Antibody Fv variants against a bacterial CARDB domain-containing protein

A methionine on one strand of the target, a bacterial CARDB domain-containing protein, marked the point where both chains of the starting antibody Fv touched the same residue. All structures and binding outcomes described here were computed, and none was measured.

Target sequence: MSATIVFDEQVTFVTDPMNPCAGGDFTVFWQEKNVGEDASTDYQDIFDLDDEGSGDSQSLSCDPLVPGQSAMRSLTFNLPAGDYRMSLVINGSGPIDLGNVIVGECSTAVQQ

Starting design: VH: QVQLQESGPGLVAPSQSLSITCTVSGFSLAYFSINWVRQPPGKGLEWLGMIKYNGDKSYNSALKSRLSISKDNSKSQVFLKMNSLHTDDTARYYCAREDDEALAYWGQGTTLTVSS VL: DIVLTQSPASLSASVGETVTITCRASGNYSKAIAWYQQKQGKSPQLLVYYAFMLADGVPSRFSGSGSGTQYSLKINSLQPEDFGSYYCQHFEDNIFTFGGGTKLEIK

Here is the predicted structure of the unmutated complex.
Amino acid sequence: MSATIVFDEQVTFVTDPMNPCAGGDFTVFWQEKNVGEDASTDYQDIFDLDDEGSGDSQSLSCDPLVPGQSAMRSLTFNLPAGDYRMSLVINGSGPIDLGNVIVGECSTAVQQ
Amino acid sequence: QVQLQESGPGLVAPSQSLSITCTVSGFSLAYFSINWVRQPPGKGLEWLGMIKYNGDKSYNSALKSRLSISKDNSKSQVFLKMNSLHTDDTARYYCAREDDEALAYWGQGTTLTVSS
Amino acid sequence: DIVLTQSPASLSASVGETVTITCRASGNYSKAIAWYQQKQGKSPQLLVYYAFMLADGVPSRFSGSGSGTQYSLKINSLQPEDFGSYYCQHFEDNIFTFGGGTKLEIK
Repeated sequence: MSATIVFDEQVTFVTDPMNPCAGGDFTVFWQEKNVGEDASTDYQDIFDLDDEGSGDSQSLSCDPLVPGQSAMRSLTFNLPAGDYRMSLVINGSGPIDLGNVIVGECSTAVQQ
Repeated sequence: QVQLQESGPGLVAPSQSLSITCTVSGFSLAYFSINWVRQPPGKGLEWLGMIKYNGDKSYNSALKSRLSISKDNSKSQVFLKMNSLHTDDTARYYCAREDDEALAYWGQGTTLTVSS
Repeated sequence: DIVLTQSPASLSASVGETVTITCRASGNYSKAIAWYQQKQGKSPQLLVYYAFMLADGVPSRFSGSGSGTQYSLKINSLQPEDFGSYYCQHFEDNIFTFGGGTKLEIK
């Protein structure tokens, strides 16, 4: 393999908002890096959210990375309430288990 | 180290054409997108257009009929051409490298004066 | 086309104060918002990308935030070197759009 693109564990994986609620958009951000000796071509990442067979899976078209280059990637999801296992495939390598995100119900207003 | 440097004619008469060259070093145009931005004296930034690593282009819709961007990867050069110049096109012209959907590296810019 | 409305157009503040600059998009939503600082006579410099990520070397007193059509740049504990112009920028569908700019003057 002439290019090797890996999840950058030294940068914190982030969801925004940190505590998403059902029917609201939330965005996942991650950093990946070409640790190989050659530039990549265009490639695809796949981010999967799964709660016992329900959820969503999105692919991201990624521009090439040169050796030593890092890039921030993001995808936006909108899901019903659930406890979703996050997994990521980078350029056909993986999946990488990123743990779970809980999509809760949107909070109710506090009565005054 | 990433560098971009613009070069152009400096002074051009109205109705003529502009040609500005962005020469890059420290990276390959085969893997990075280049954007063009201008700034009239005392005014804000205006995006003109871009050429992607793969050669795809996009332009500011208000200027699209007058703009052309091209590149030569082997020479590490990106070219901006603008036809039918007006005095309102007087500005400092920048090229910039795009990282993460933002303009992370900028040239020093080159000034174009359009004057009769 | 997206119009970015940046406010205020100018502001004055004292060293040590906290200031906030706002950028509002006319439509289309995207997290691809960036902020730039431009000192007089210099090229713009990237401060923030993806609405809240600091570019390398940018002091932590700068922060970005926002959602939907409204985004902000906050400068805590303003320093003398922070004066200059600030621009927001939106990216979507291979189109960049800049806000009109904010001139920050230090009292």

Residues are numbered sequentially along each chain. In the starting model, light-chain Tyr50 and Met53 lay against target Phe29 and Met72, and heavy-chain Asp100 hydrogen-bonded to the Met72 backbone. Light-chain Phe52 touched target Asp16 and Phe29, and light-chain Lys31 formed a salt bridge with that aspartate. Heavy-chain Tyr31, Phe32 and Tyr53 covered a patch made mostly of target loops.

Trial 1. Once heavy-chain F32M was introduced, the Fv became a far weaker predicted binder. Phe32, in CDR-H1, had rested on target Val66 and Gln69, whereas the variant could not be placed reliably on the target. A flexible methionine may have been a poor substitute for the rigid, flat ring. The starting sequence remained the working design.

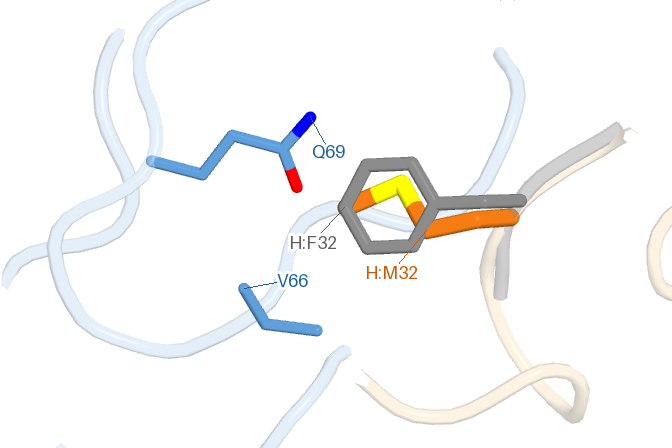
Heavy-chain F32M beside target Val66 and Gln69, with the old side chain in gray, the new one in orange and target residues in blue. In every panel, a dashed line is a polar contact in that particular model; the text follows the consensus of the predictions, so the two can differ.

Trial 2. With light-chain M53W, engagement of the target was predicted to be enhanced. Met53, in CDR-L2, had contacted target Phe29 and Met72; tryptophan kept both and also reached target Val14. The broad indole probably covered more of this nonpolar strand surface. The change was carried forward.

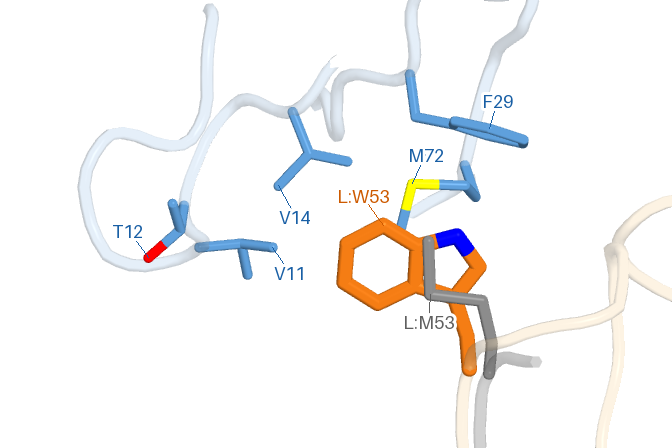
Light-chain M53W with target Val14, Phe29 and Met72.

Trial 3. In the light-chain Y29N+W53N variant, modelled recognition was far poorer than in the working design. Tyr29, in CDR-L1, had made no consistent target contact, while Trp53 had spanned target Val14, Phe29 and Met72. No dependable binding arrangement emerged. A small polar amide facing that hydrophobic patch was a plausible cause, although neither change was tested alone.

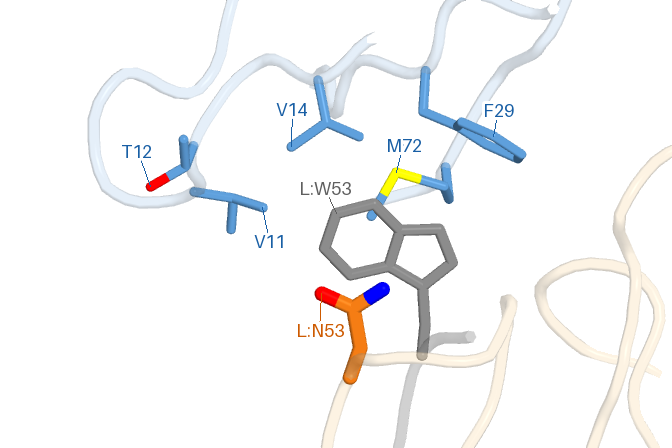
Light-chain W53N with target Val14, Phe29 and Met72.

Trial 4. Given heavy-chain F32A + light-chain W53M, predicted binding dropped. The Fv shifted, leaving heavy-chain Ala32 only grazing target Val66 and light-chain Met53 lying on target Val11. Heavy-chain Glu98 and Asp99 gained hydrogen bonds to target Gln69, but heavy-chain Tyr31 lost target Val66, and light-chain Phe52 lost target Asp16 and Phe29. The new polar contacts apparently did not make up for the lost packing, and the pair was discarded.

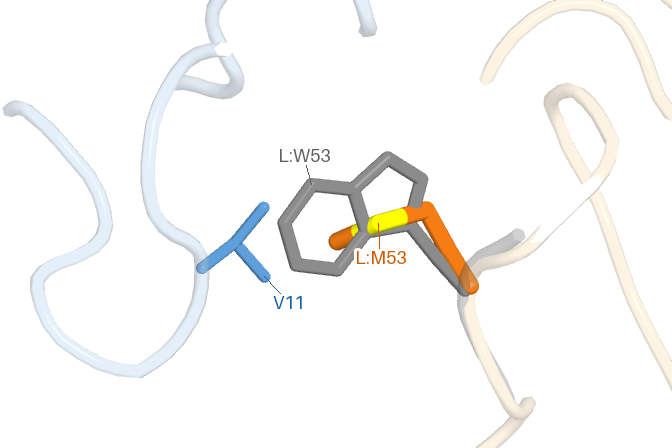
Light-chain W53M with target Val11, the earlier binder superimposed on the new pose.

Trial 5. When light-chain F52M was introduced into the working design, computed binding improved. The CDR-L2 phenylalanine had touched target Asp16 and Phe29, and methionine retained only Asp16, so the contacts did not explain the gain. A flexible side chain may simply have fitted more easily. Met52 joined Trp53 in the light chain of the working design.

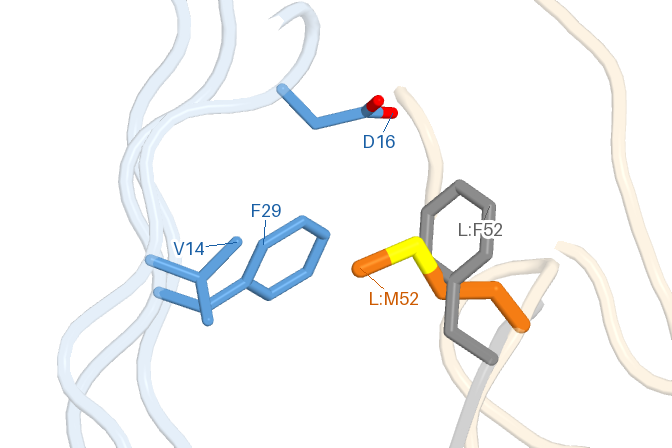
Light-chain F52M with target Val14, Asp16 and Phe29.

Trial 6. For heavy-chain Y53E+D100Y, the predicted effect on binding was a large decrease. Tyr53, in CDR-H2, had hydrogen-bonded to target Asp42 and lain across Asp42, Asp63 and Pro64, while Asp100, in CDR-H3, had held the target Met72 backbone. The variant had no well-defined position. Glutamate may have been repelled by the two target aspartates, and tyrosine may have been too bulky to preserve the backbone bond, but these effects were not separated.

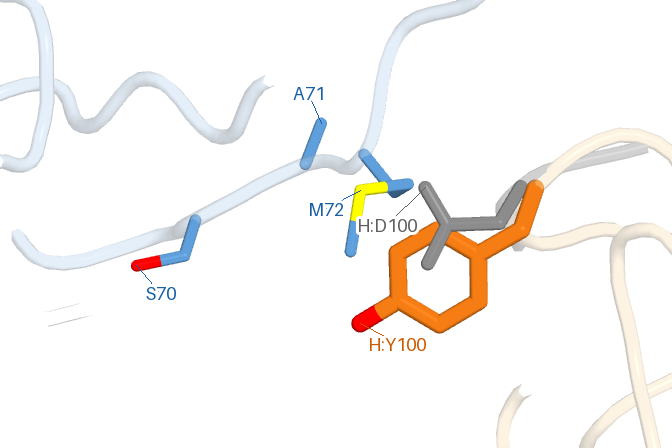
Heavy-chain D100Y, overlaid on the earlier pose, with target Ser70, Ala71 and Met72.

Trial 7. Once light-chain W53F was made, the Fv became a weaker binder in the prediction. Phenylalanine touched target Val14, Phe29 and Met72, just as tryptophan had, so no lost partner accounted for the decline. The smaller ring presumably covered the same patch less completely. Tryptophan was retained.

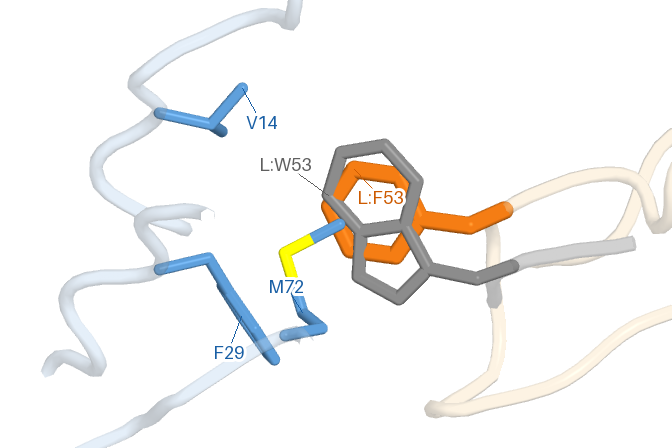
Light-chain W53F with target Val14, Phe29 and Met72.

Trial 8. With heavy-chain Y31T + light-chain M52I, engagement was expected to be severely impaired. Heavy-chain Tyr31, in CDR-H1, had sat against target Ala39, Pro64 and Val66, and light-chain Met52 against target Asp16. The new complex was too uncertain for contacts to be assigned. Both replacements were shorter and branched near the backbone, and either could have disturbed the fit.

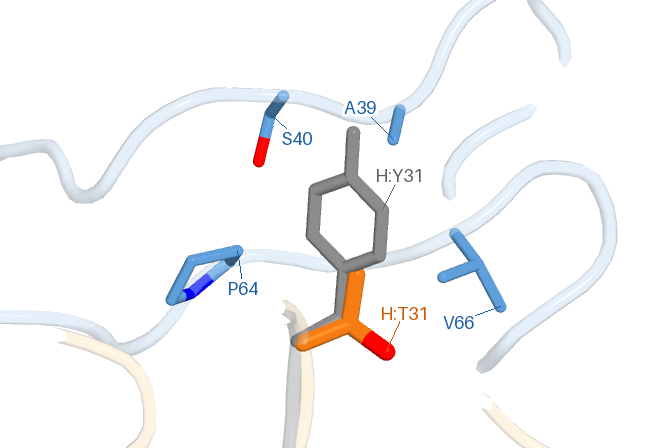
Heavy-chain Y31T, overlaid on the earlier pose, with target Ala39, Pro64 and Val66.

Trial 9. In the light-chain W53R variant, predicted recognition was much poorer than in the working design. Arginine kept target Met72 but gave up Val14 and Phe29, and light-chain framework Tyr49 also lost its contact with Met72. Length alone seemed insufficient here, probably because a charged group suited the hydrophobic surface poorly.

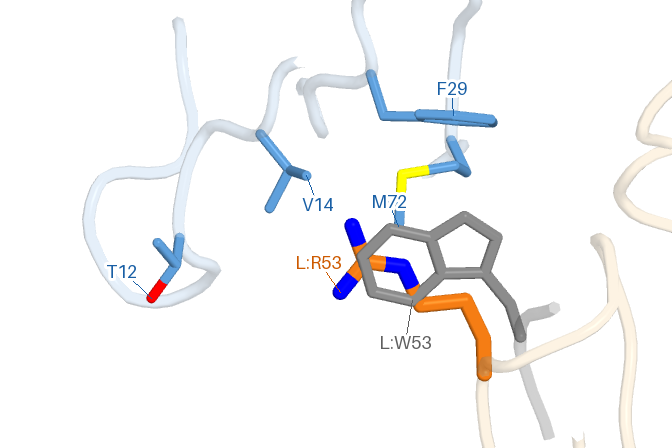
Light-chain W53R with target Thr12, Val14, Phe29 and Met72.

Trial 10. Given heavy-chain Y31L, computed binding fell sharply. The tyrosine had bridged target Ala39, Pro64 and Val66, and with leucine no credible complex was obtained. Aromatic rings often stack well against proline, which suggested that this position needed the shape and reach of the ring as well as its hydrophobicity. The same loss may have contributed in trial 8.

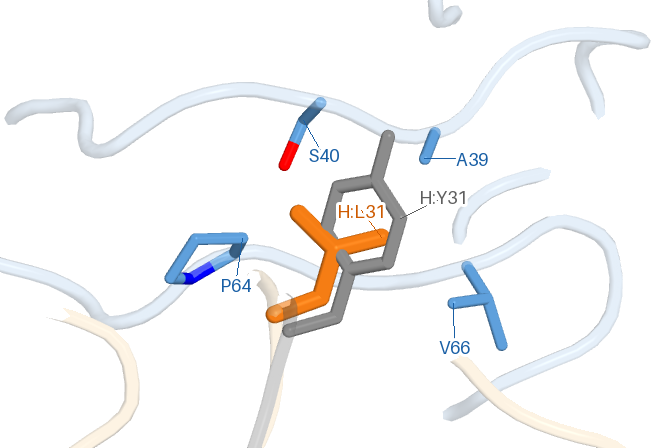
Heavy-chain Y31L with target Ala39, Ser40, Pro64 and Val66.

Trial 11. When heavy-chain D100G + light-chain Y50F was introduced, modelled binding was greatly weakened. Heavy-chain Asp100 had bonded to the target Met72 backbone, and light-chain Tyr50, in CDR-L2, had contacted target Phe29 and Met72. The variant's placement was unresolved. Glycine removed the carboxylate and may have loosened CDR-H3, though a cost from losing the tyrosine hydroxyl could not be excluded.

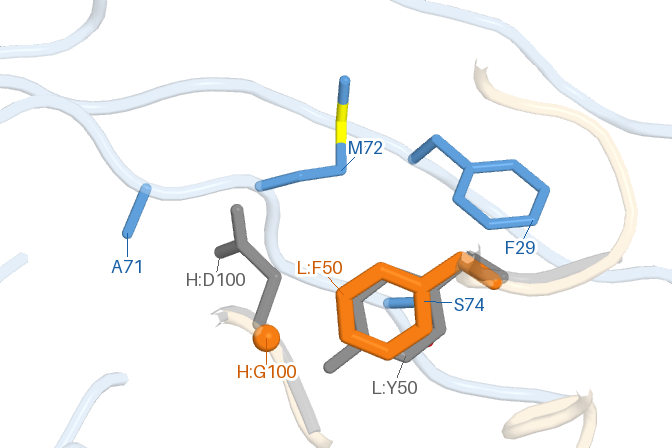
Heavy-chain D100G + light-chain Y50F, overlaid on the earlier pose, with target Phe29, Ala71, Met72 and Ser74.

Trial 12. For heavy-chain K52N + light-chain M52N, the prediction was a steep decrease in binding. Heavy-chain Lys52, in CDR-H2, had formed a salt bridge with target Asp63, and light-chain Met52 had leaned on target Asp16. No trustworthy model of the new interface resulted. Short, neutral asparagines could supply neither the charge nor the same reach, and either loss may have mattered.

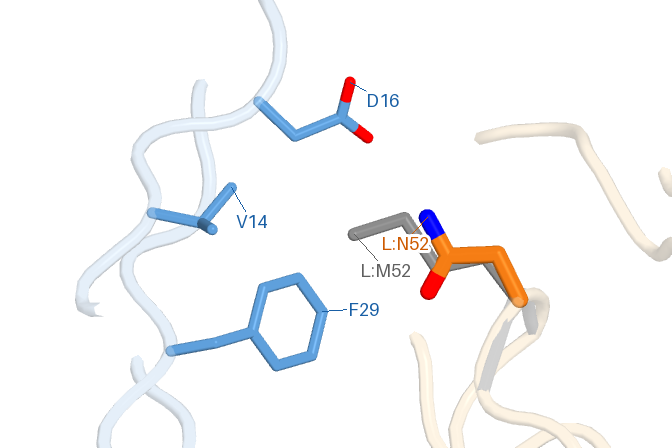
Light-chain M52N, overlaid on the earlier pose, with target Val14, Asp16 and Phe29.

Trial 13. Once heavy-chain Y53R was introduced, the Fv became a much weaker predicted binder. Arginine replaced the tyrosine's hydrogen bond and packing at target Asp42 and Asp63 with salt bridges to both, and still touched target Pro64. Meanwhile, heavy-chain Phe32 lost target Val66. Charge pairing, which often yields little on solvent-exposed loops, apparently could not compensate for the missing ring contacts.

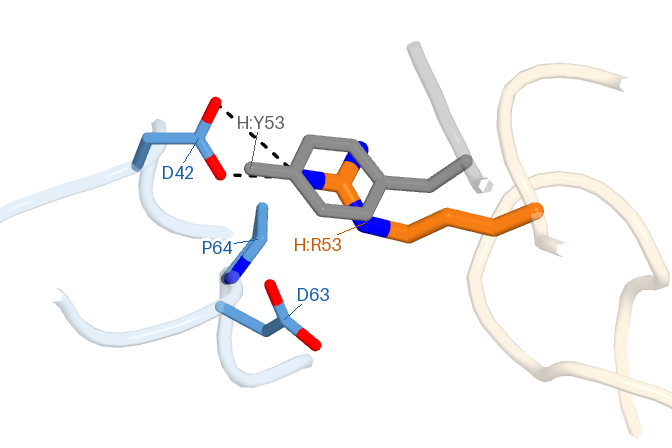
Heavy-chain Y53R with target Asp42, Asp63 and Pro64.

Trial 14. With heavy-chain F32Y + light-chain W53F, engagement was predicted to be strongly impaired. Heavy-chain Phe32 had contacted target Val66 and Gln69, and light-chain Trp53 the hydrophobic strand patch; the variant found no convincing orientation. Because W53F alone had cost less in the same working design, the added hydroxyl at heavy-chain position 32 probably contributed, perhaps through crowding.

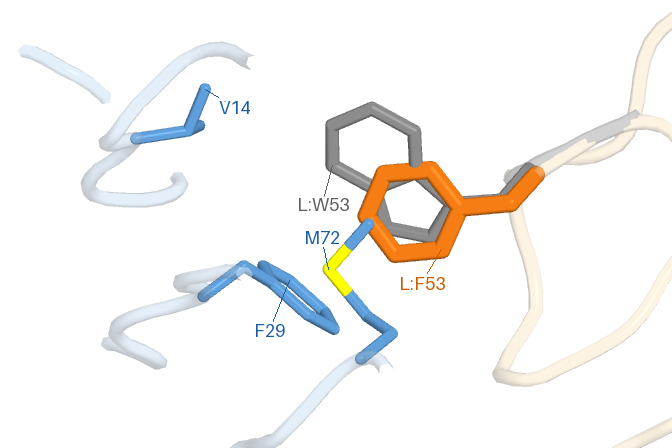
Light-chain W53F, overlaid on the earlier pose, with target Val14, Phe29 and Met72.

Trial 15. In the heavy-chain Y53F + light-chain Y50L variant, predicted recognition improved over the working design. Heavy-chain Phe53 lost the hydrogen bond to target Asp42 but kept the ring against Asp42, Asp63 and Pro64. Light-chain Leu50 retained target Met72 and no longer reached Phe29. These losses did not explain the gain, and neither change could be credited alone. Both were kept.

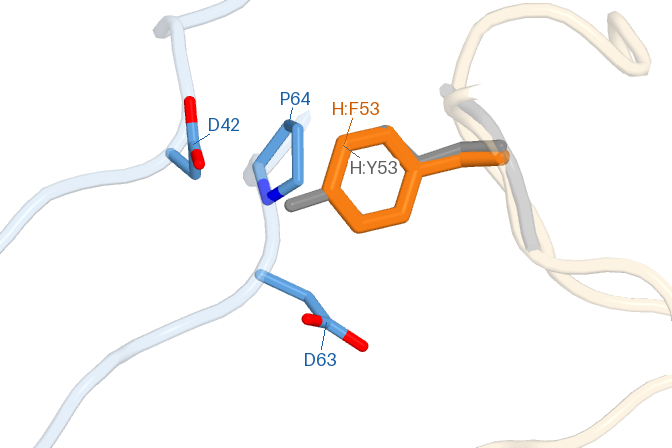
Heavy-chain Y53F with target Asp42, Asp63 and Pro64.

The best design overall carried heavy-chain Y53F and light-chain Y50L+F52M+M53W. It was predicted to bind far better than the starting Fv, and its interface was modelled with confidence.

Final design: VH: QVQLQESGPGLVAPSQSLSITCTVSGFSLAYFSINWVRQPPGKGLEWLGMIKFNGDKSYNSALKSRLSISKDNSKSQVFLKMNSLHTDDTARYYCAREDDEALAYWGQGTTLTVSS VL: DIVLTQSPASLSASVGETVTITCRASGNYSKAIAWYQQKQGKSPQLLVYLAMWLADGVPSRFSGSGSGTQYSLKINSLQPEDFGSYYCQHFEDNIFTFGGGTKLEIK

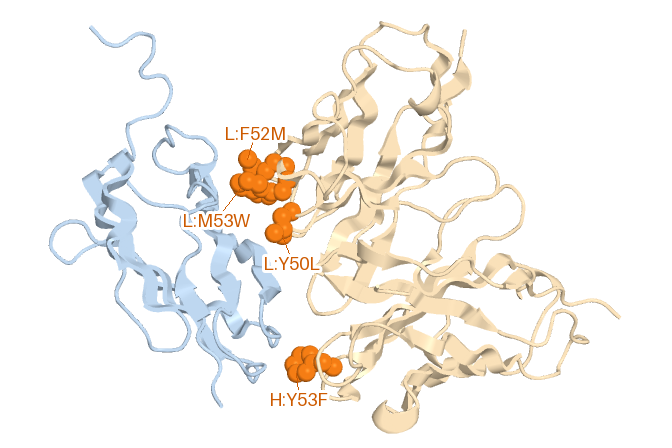
The final complex, with the target in pale blue, the binder in pale orange and side chains that differ from the start as orange spheres.

On the target's strands, the predictions favored a large aromatic side chain over Val14, Phe29 and Met72. Tryptophan at light-chain position 53 did better than methionine, phenylalanine or arginine. Beside it, methionine was preferred to phenylalanine at light-chain position 52, touching both target Asp16 and Phe29 in the final model. Light-chain Tyr49 and Leu50 added packing around target Met72.

On the target's loops, the predictions favored aromatic rings at three heavy-chain positions: tyrosine at 31 against target Ala39, Pro64 and Val66, phenylalanine at 32 against target Val66 and Gln69, and a ring at 53, with no apparent need for a hydroxyl, against target Asp42, Asp63 and Pro64. The favored design also kept salt bridges from heavy-chain Lys52 to target Asp63 and from light-chain Lys31 to target Asp16, along with the hydrogen bond from heavy-chain Asp100 to the target Met72 backbone, although none was tested in isolation. The predictions argued against shrinking the light-chain tryptophan, replacing the three heavy-chain rings with non-aromatic side chains, or trading ring packing for charge, even where the target offered the opposite charge.